# Review of a minibinder series against a Eubacteriales amidoligase

A tryptophan on the first helix was the most distinctive residue of the chosen site on this target, an amidoligase enzyme from Eubacteriales. All structures and binding effects described here came from computation, and none was measured.

Target sequence, possibly a single domain of the enzyme: MNELGWDKILESARKLEYYSHTSGTCGLHIHINRAALGESIEEQENTIGRIVYFFEKFWDKILRFSRRTESQANHWASRYGGNTENPKETLKSVKSSGLGRYTAVNLENTFTVELRIFRGTLRYKTFVATLQFVDKLCNDAIRLSDEEFQTMTWSDFVNSIKDMPELTEYLKIRGLEE

Starting minibinder, 63 residues: SPRILRVDLEMHVYINGIRRPSDTRSELDILVILTARIRTTEGVVTITRSQTMTMILERRRRQ

In the starting model, the binder's first strand paired with the target strand running from T25 to N33. Its second and third strands lay against the target helices carrying the tryptophan, W6, and the acidic D135. Each step was made from the best design so far, called the parent sequence, and compared with it.

Step 1. M11L changed a first-strand methionine that touched target L28 and F127 and formed backbone hydrogen bonds with target G27 and H29. Predicted affinity was about the same, and the parent sequence stood. Leucine kept the backbone bonds and L28 but lost F127, while binder I4 left target Y19. A shorter hydrophobic side chain apparently sufficed.

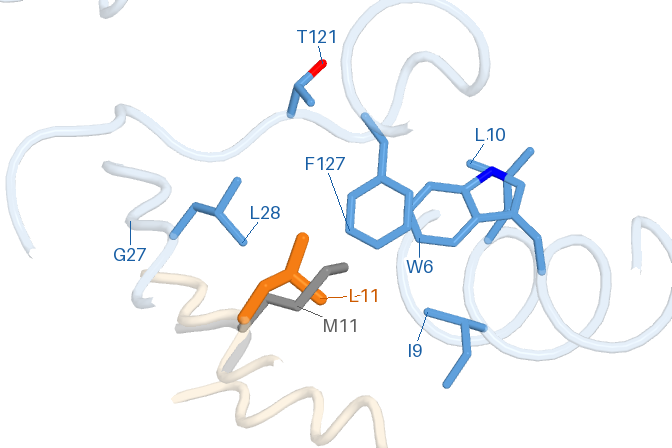
M11L beside target G27, L28 and F127, with the old side chain gray, the new one orange and target residues blue. The close-ups each come from a single predicted structure, whose polar contacts are dashed; the text counts only contacts that most of the models share.

Step 2. R20T replaced a loop arginine that formed a salt bridge with target D135 and a hydrogen bond with target N139. Predicted affinity held level, so the change was not kept. Threonine only grazed N139, and binder M55 lost target M1. The arginine's bonds may have been worth little, as often happens where water competes for polar groups.

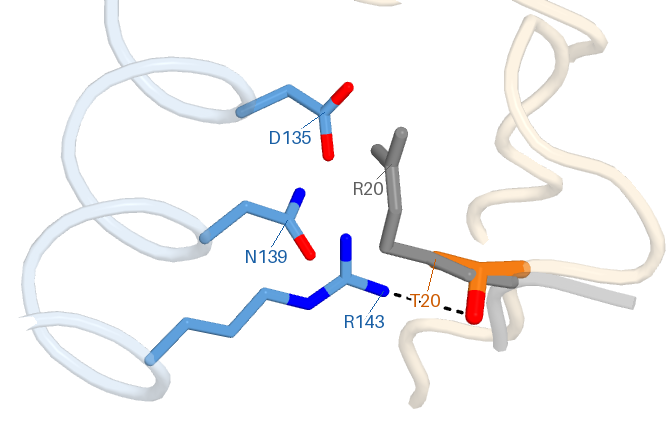
R20T with target D135, N139 and R143.

Step 3. I56V shortened a third-strand residue that just brushed target M1. With predicted affinity essentially unchanged, the parent sequence stayed. Valine made the same glancing contact, suggesting that the missing methyl group had little role at the interface.

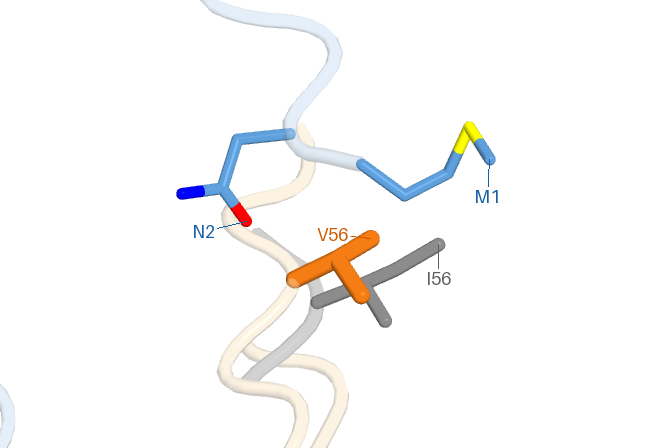
I56V near target M1 and N2.

Step 4. V32P changed a second-strand valine that rested against target W6 and I9. Predicted affinity fell sharply, and the change was discarded. The binder could no longer be placed reliably on the target. Proline lacks a backbone amide hydrogen and restricts backbone geometry, so it probably disrupted the strand facing this hydrophobic patch.

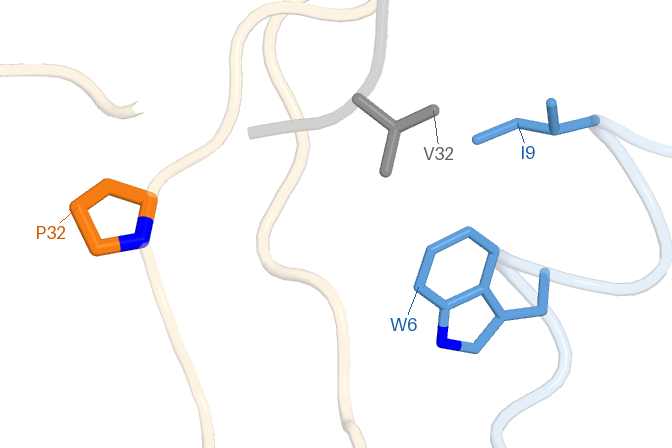
V32P with target W6 and I9.

Step 5. L57P replaced a third-strand leucine lying against target Q132 and D135. Predicted affinity hardly moved, and the parent sequence was retained. Proline found no lasting target contact, binder I15 lost target I32, and binder S26 lost its hydrogen bond to D135. Position 57 lay near the end of its strand, which may explain why it accepted proline more easily than position 32.

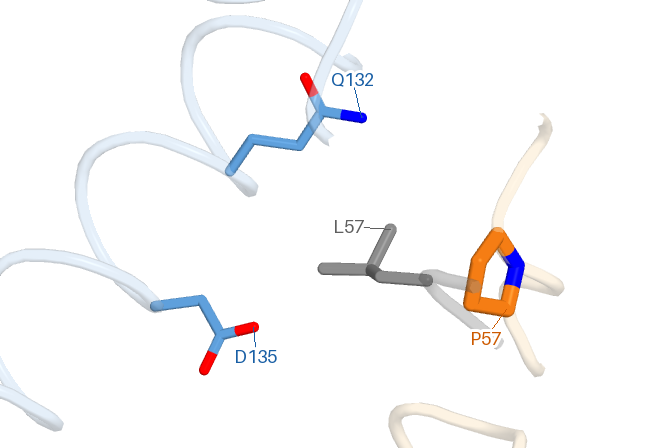
L57P beside target Q132 and D135.

Step 6. M11N put a polar amide in place of the methionine touching target L28 and F127. Predicted affinity was lower, so methionine stayed. Asparagine kept L28 and the local backbone bonds but lost F127, and binder D8 and L9 lost hydrogen bonds to target T25. Leucine had also given up F127, without penalty, so the likelier causes were a polar group in hydrophobic surroundings and looser strand pairing nearby.

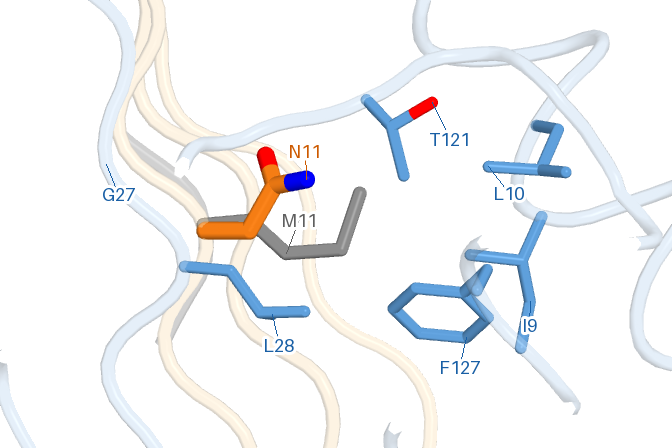
M11N among target I9, L10, L28 and F127.

Step 7. I4H + R6I + L34V changed a loop residue touching target Y19, a first-strand residue touching target G24, and a second-strand residue touching target I9 and A13. The result was a similar predicted affinity, and none was carried forward. Binder I6 met target L16, H4 grazed it, and V34 had no steady partner. Binder M11 gained target G120, while binder V7 lost target S20 and binder D8 lost its bond to the target T25 backbone. Gains and losses may have cancelled.

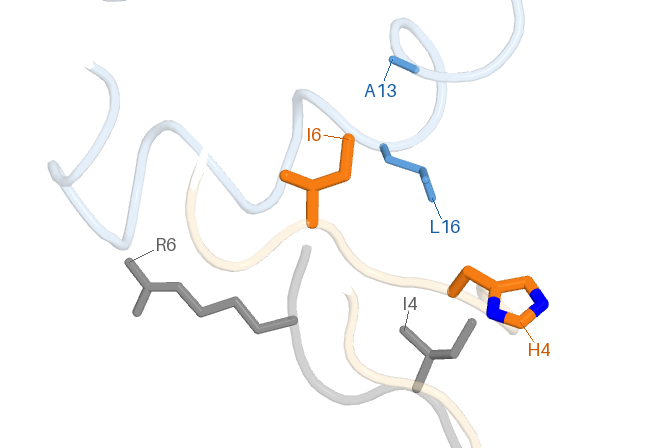
I4H + R6I with target A13 and L16.

Step 8. I30L moved the branch point of a second-strand side chain that scarcely reached target L131. Predicted affinity rose, and this became the parent sequence. Leucine's own contact remained marginal and did not explain the gain. Elsewhere, binder Y14 reached target T112 and binder R20 bonded to the backbone of target D135, so the binder may have settled slightly differently.

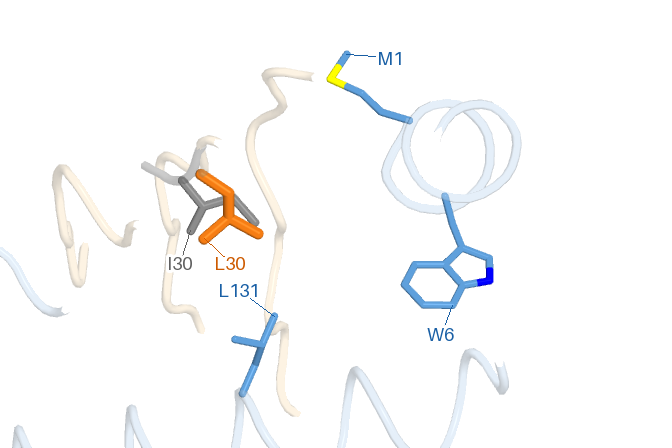
I30L with target M1, W6 and L131.

Step 9. N16L replaced a first-strand asparagine in light contact with target N33. Predicted affinity fell, and the change was dropped. The new residue made a backbone hydrogen bond to N33, but binder R20 lost its bond to the target D135 backbone. That exchange did not clearly account for the fall; asparagine may have better suited the backbone shape here.

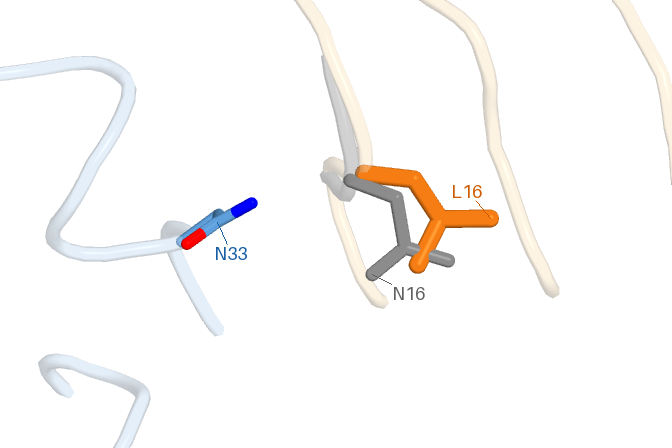
N16L beside target N33.

Step 10. M53Q changed a third-strand methionine that, in the current parent sequence, lay against target G5. There was no clear shift in predicted affinity, and methionine remained. Glutamine touched and hydrogen-bonded to target W6, which binder V32 and M55 also contacted. The cost of stripping water from the amide may have offset these additions.

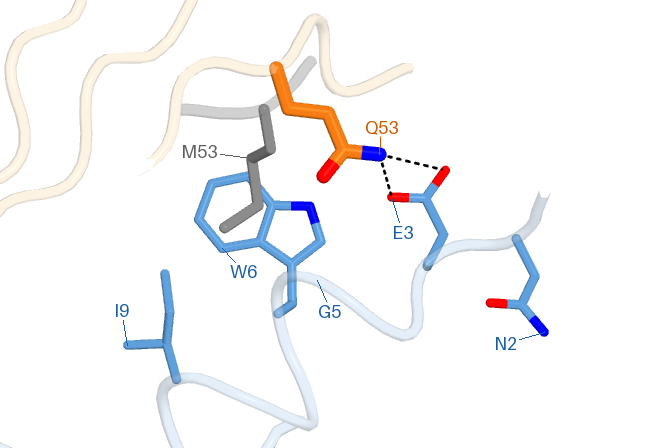
M53Q near target G5, W6 and I9.

Step 11. D8T + N16A + R59K changed a first-strand aspartate hydrogen-bonded to target T25, the asparagine grazing target N33, and a loop arginine resting on target D163. Predicted affinity was far lower, and the set was rejected. No dependable model of the complex emerged. Losing the aspartate's bonds could have loosened the strand pairing, and position 16 had already proved sensitive, but no single change could be blamed.

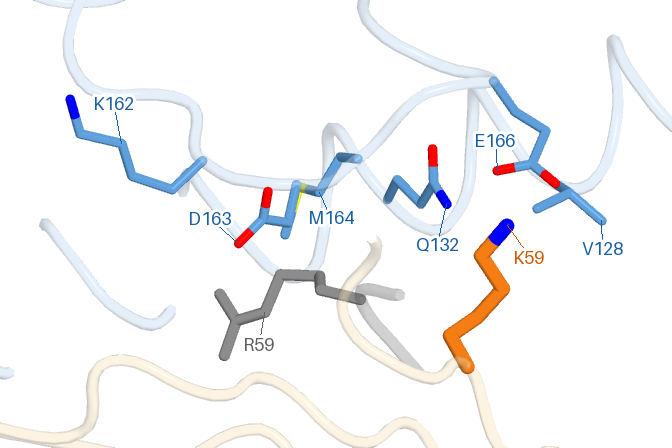
R59K with target K162, D163, M164 and E166.

Step 12. R20Y + A36W + R49W placed aromatic rings at the loop position paired with target D135 and at second- and third-strand positions that skimmed target L16 and S12, respectively. Predicted affinity fell steeply, leaving the parent sequence in place. The binder's position became too uncertain to assign contacts. Since position 20 had tolerated threonine, crowding by the rings seemed likelier than loss of the salt bridge alone, though the changes were not tested separately.

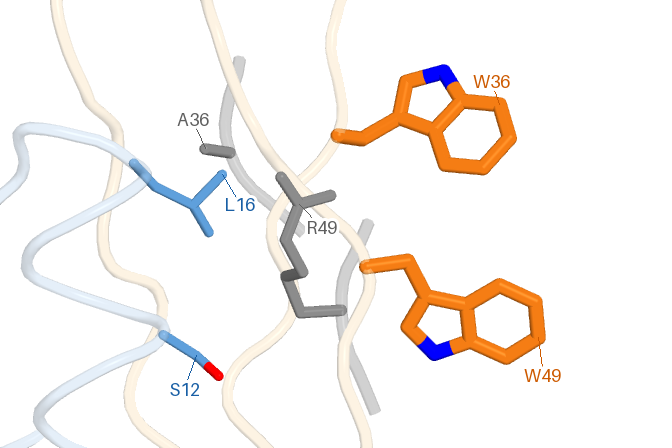
A36W + R49W near target S12 and L16.

Step 13. L5E + M11L + M53F changed a first-strand leucine that barely reached target T22, the methionine on target L28 and F127, and the methionine on target G5. Predicted affinity was higher, and all three entered the parent sequence. Binder E5 paired with T22 backbone to backbone, L11 again kept its backbone bonds and L28 but not F127, and F53 lay against target W6. M11L alone had been neutral earlier, so extended strand pairing or aromatic packing were plausible causes, but neither was isolated.

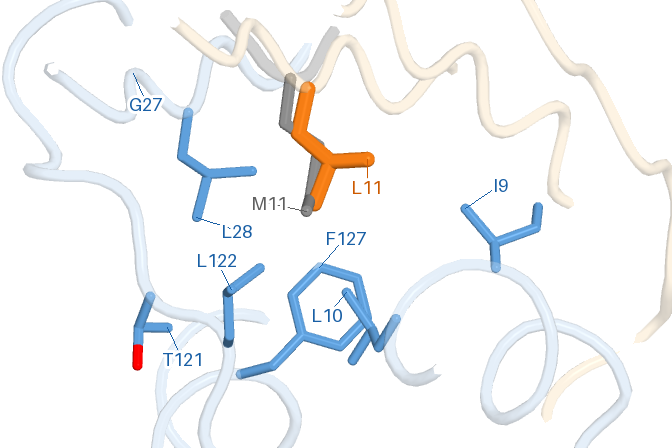
M11L among target L10, L28, T121 and F127.

Step 14. E42D shortened an acidic loop residue that had no persistent contact with the target. Predicted affinity rose, making this the new parent sequence. Aspartate had no steady partner either, so contacts offered no explanation. An effect on the loop's shape was possible.

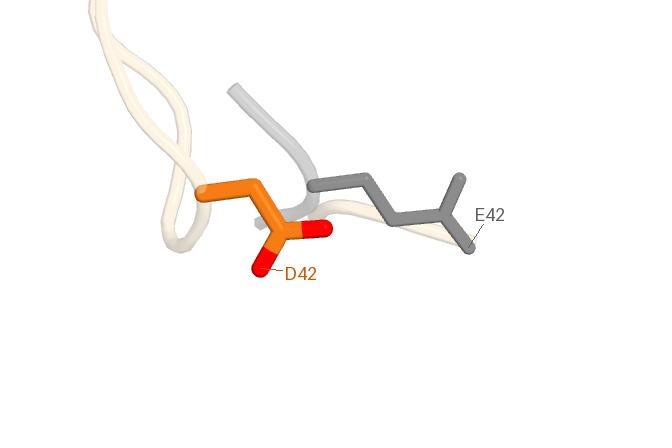
E42D, with no target residue close enough to be drawn.

Step 15. V7I + Y14Q + I38T changed a first-strand valine touching target L16 and S20, a first-strand tyrosine on target H31, and a second-strand isoleucine also on L16. A large fall in predicted affinity followed, and the parent sequence was kept. Binder I7 retained only S20, T38 merely grazed S20, and Q14 touched H31 and target T112. Binder R6 lost target G24, and binder D8 lost its hydrogen bonds to target T25. New contacts from binder L11, N16 and I47 to target F127, N33 and L16, respectively, did not compensate. Disturbed packing around L16 may have unsettled the start of the paired strand, though the three effects could not be separated.

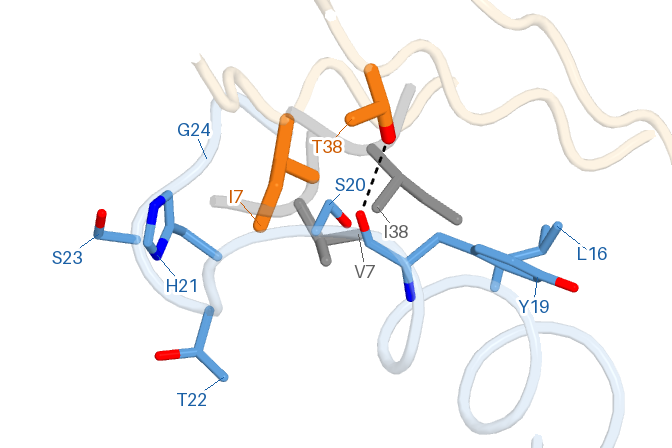
V7I + I38T with target L16, Y19, S20 and G24.

The best design was that of step 14, carrying L5E + M11L + I30L + E42D + M53F. Its predicted affinity was far higher than the starting design's, and its interface was modelled with confidence.

Final sequence: SPRIERVDLELHVYINGIRRPSDTRSELDLLVILTARIRTTDGVVTITRSQTFTMILERRRRQ

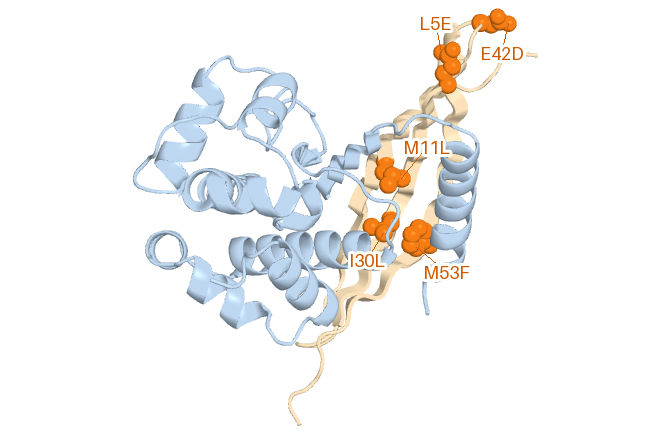
The whole final complex, with the target pale blue, the binder pale orange and side chains that differ from the start as orange spheres.

The predictions favored a binder that extended the target's sheet, with the backbones of binder positions 9, 11, 13 and 15 paired along target T25 to N33 and binder D8 hydrogen-bonded to T25. Position 11 suited a hydrophobic side chain, either methionine or leucine. Nonpolar binder residues also covered the target helices: V32 and F53 on W6, L34 on I9 and A13, V7 and I38 on L16, and M55 on F127 and L131. Leucine at binder position 30 and aspartate at 42 each raised predicted affinity, apparently indirectly, while E5 and F53 were supported only as part of a group. Binder R20 and L57 contacted target D135, but each could be replaced at little predicted cost. The predictions disfavored proline at binder position 32, asparagine at 11 and leucine at 16. With less certainty about the cause, they also disfavored combinations that removed binder D8, added several bulky rings, or disturbed the hydrophobic cover over target L16.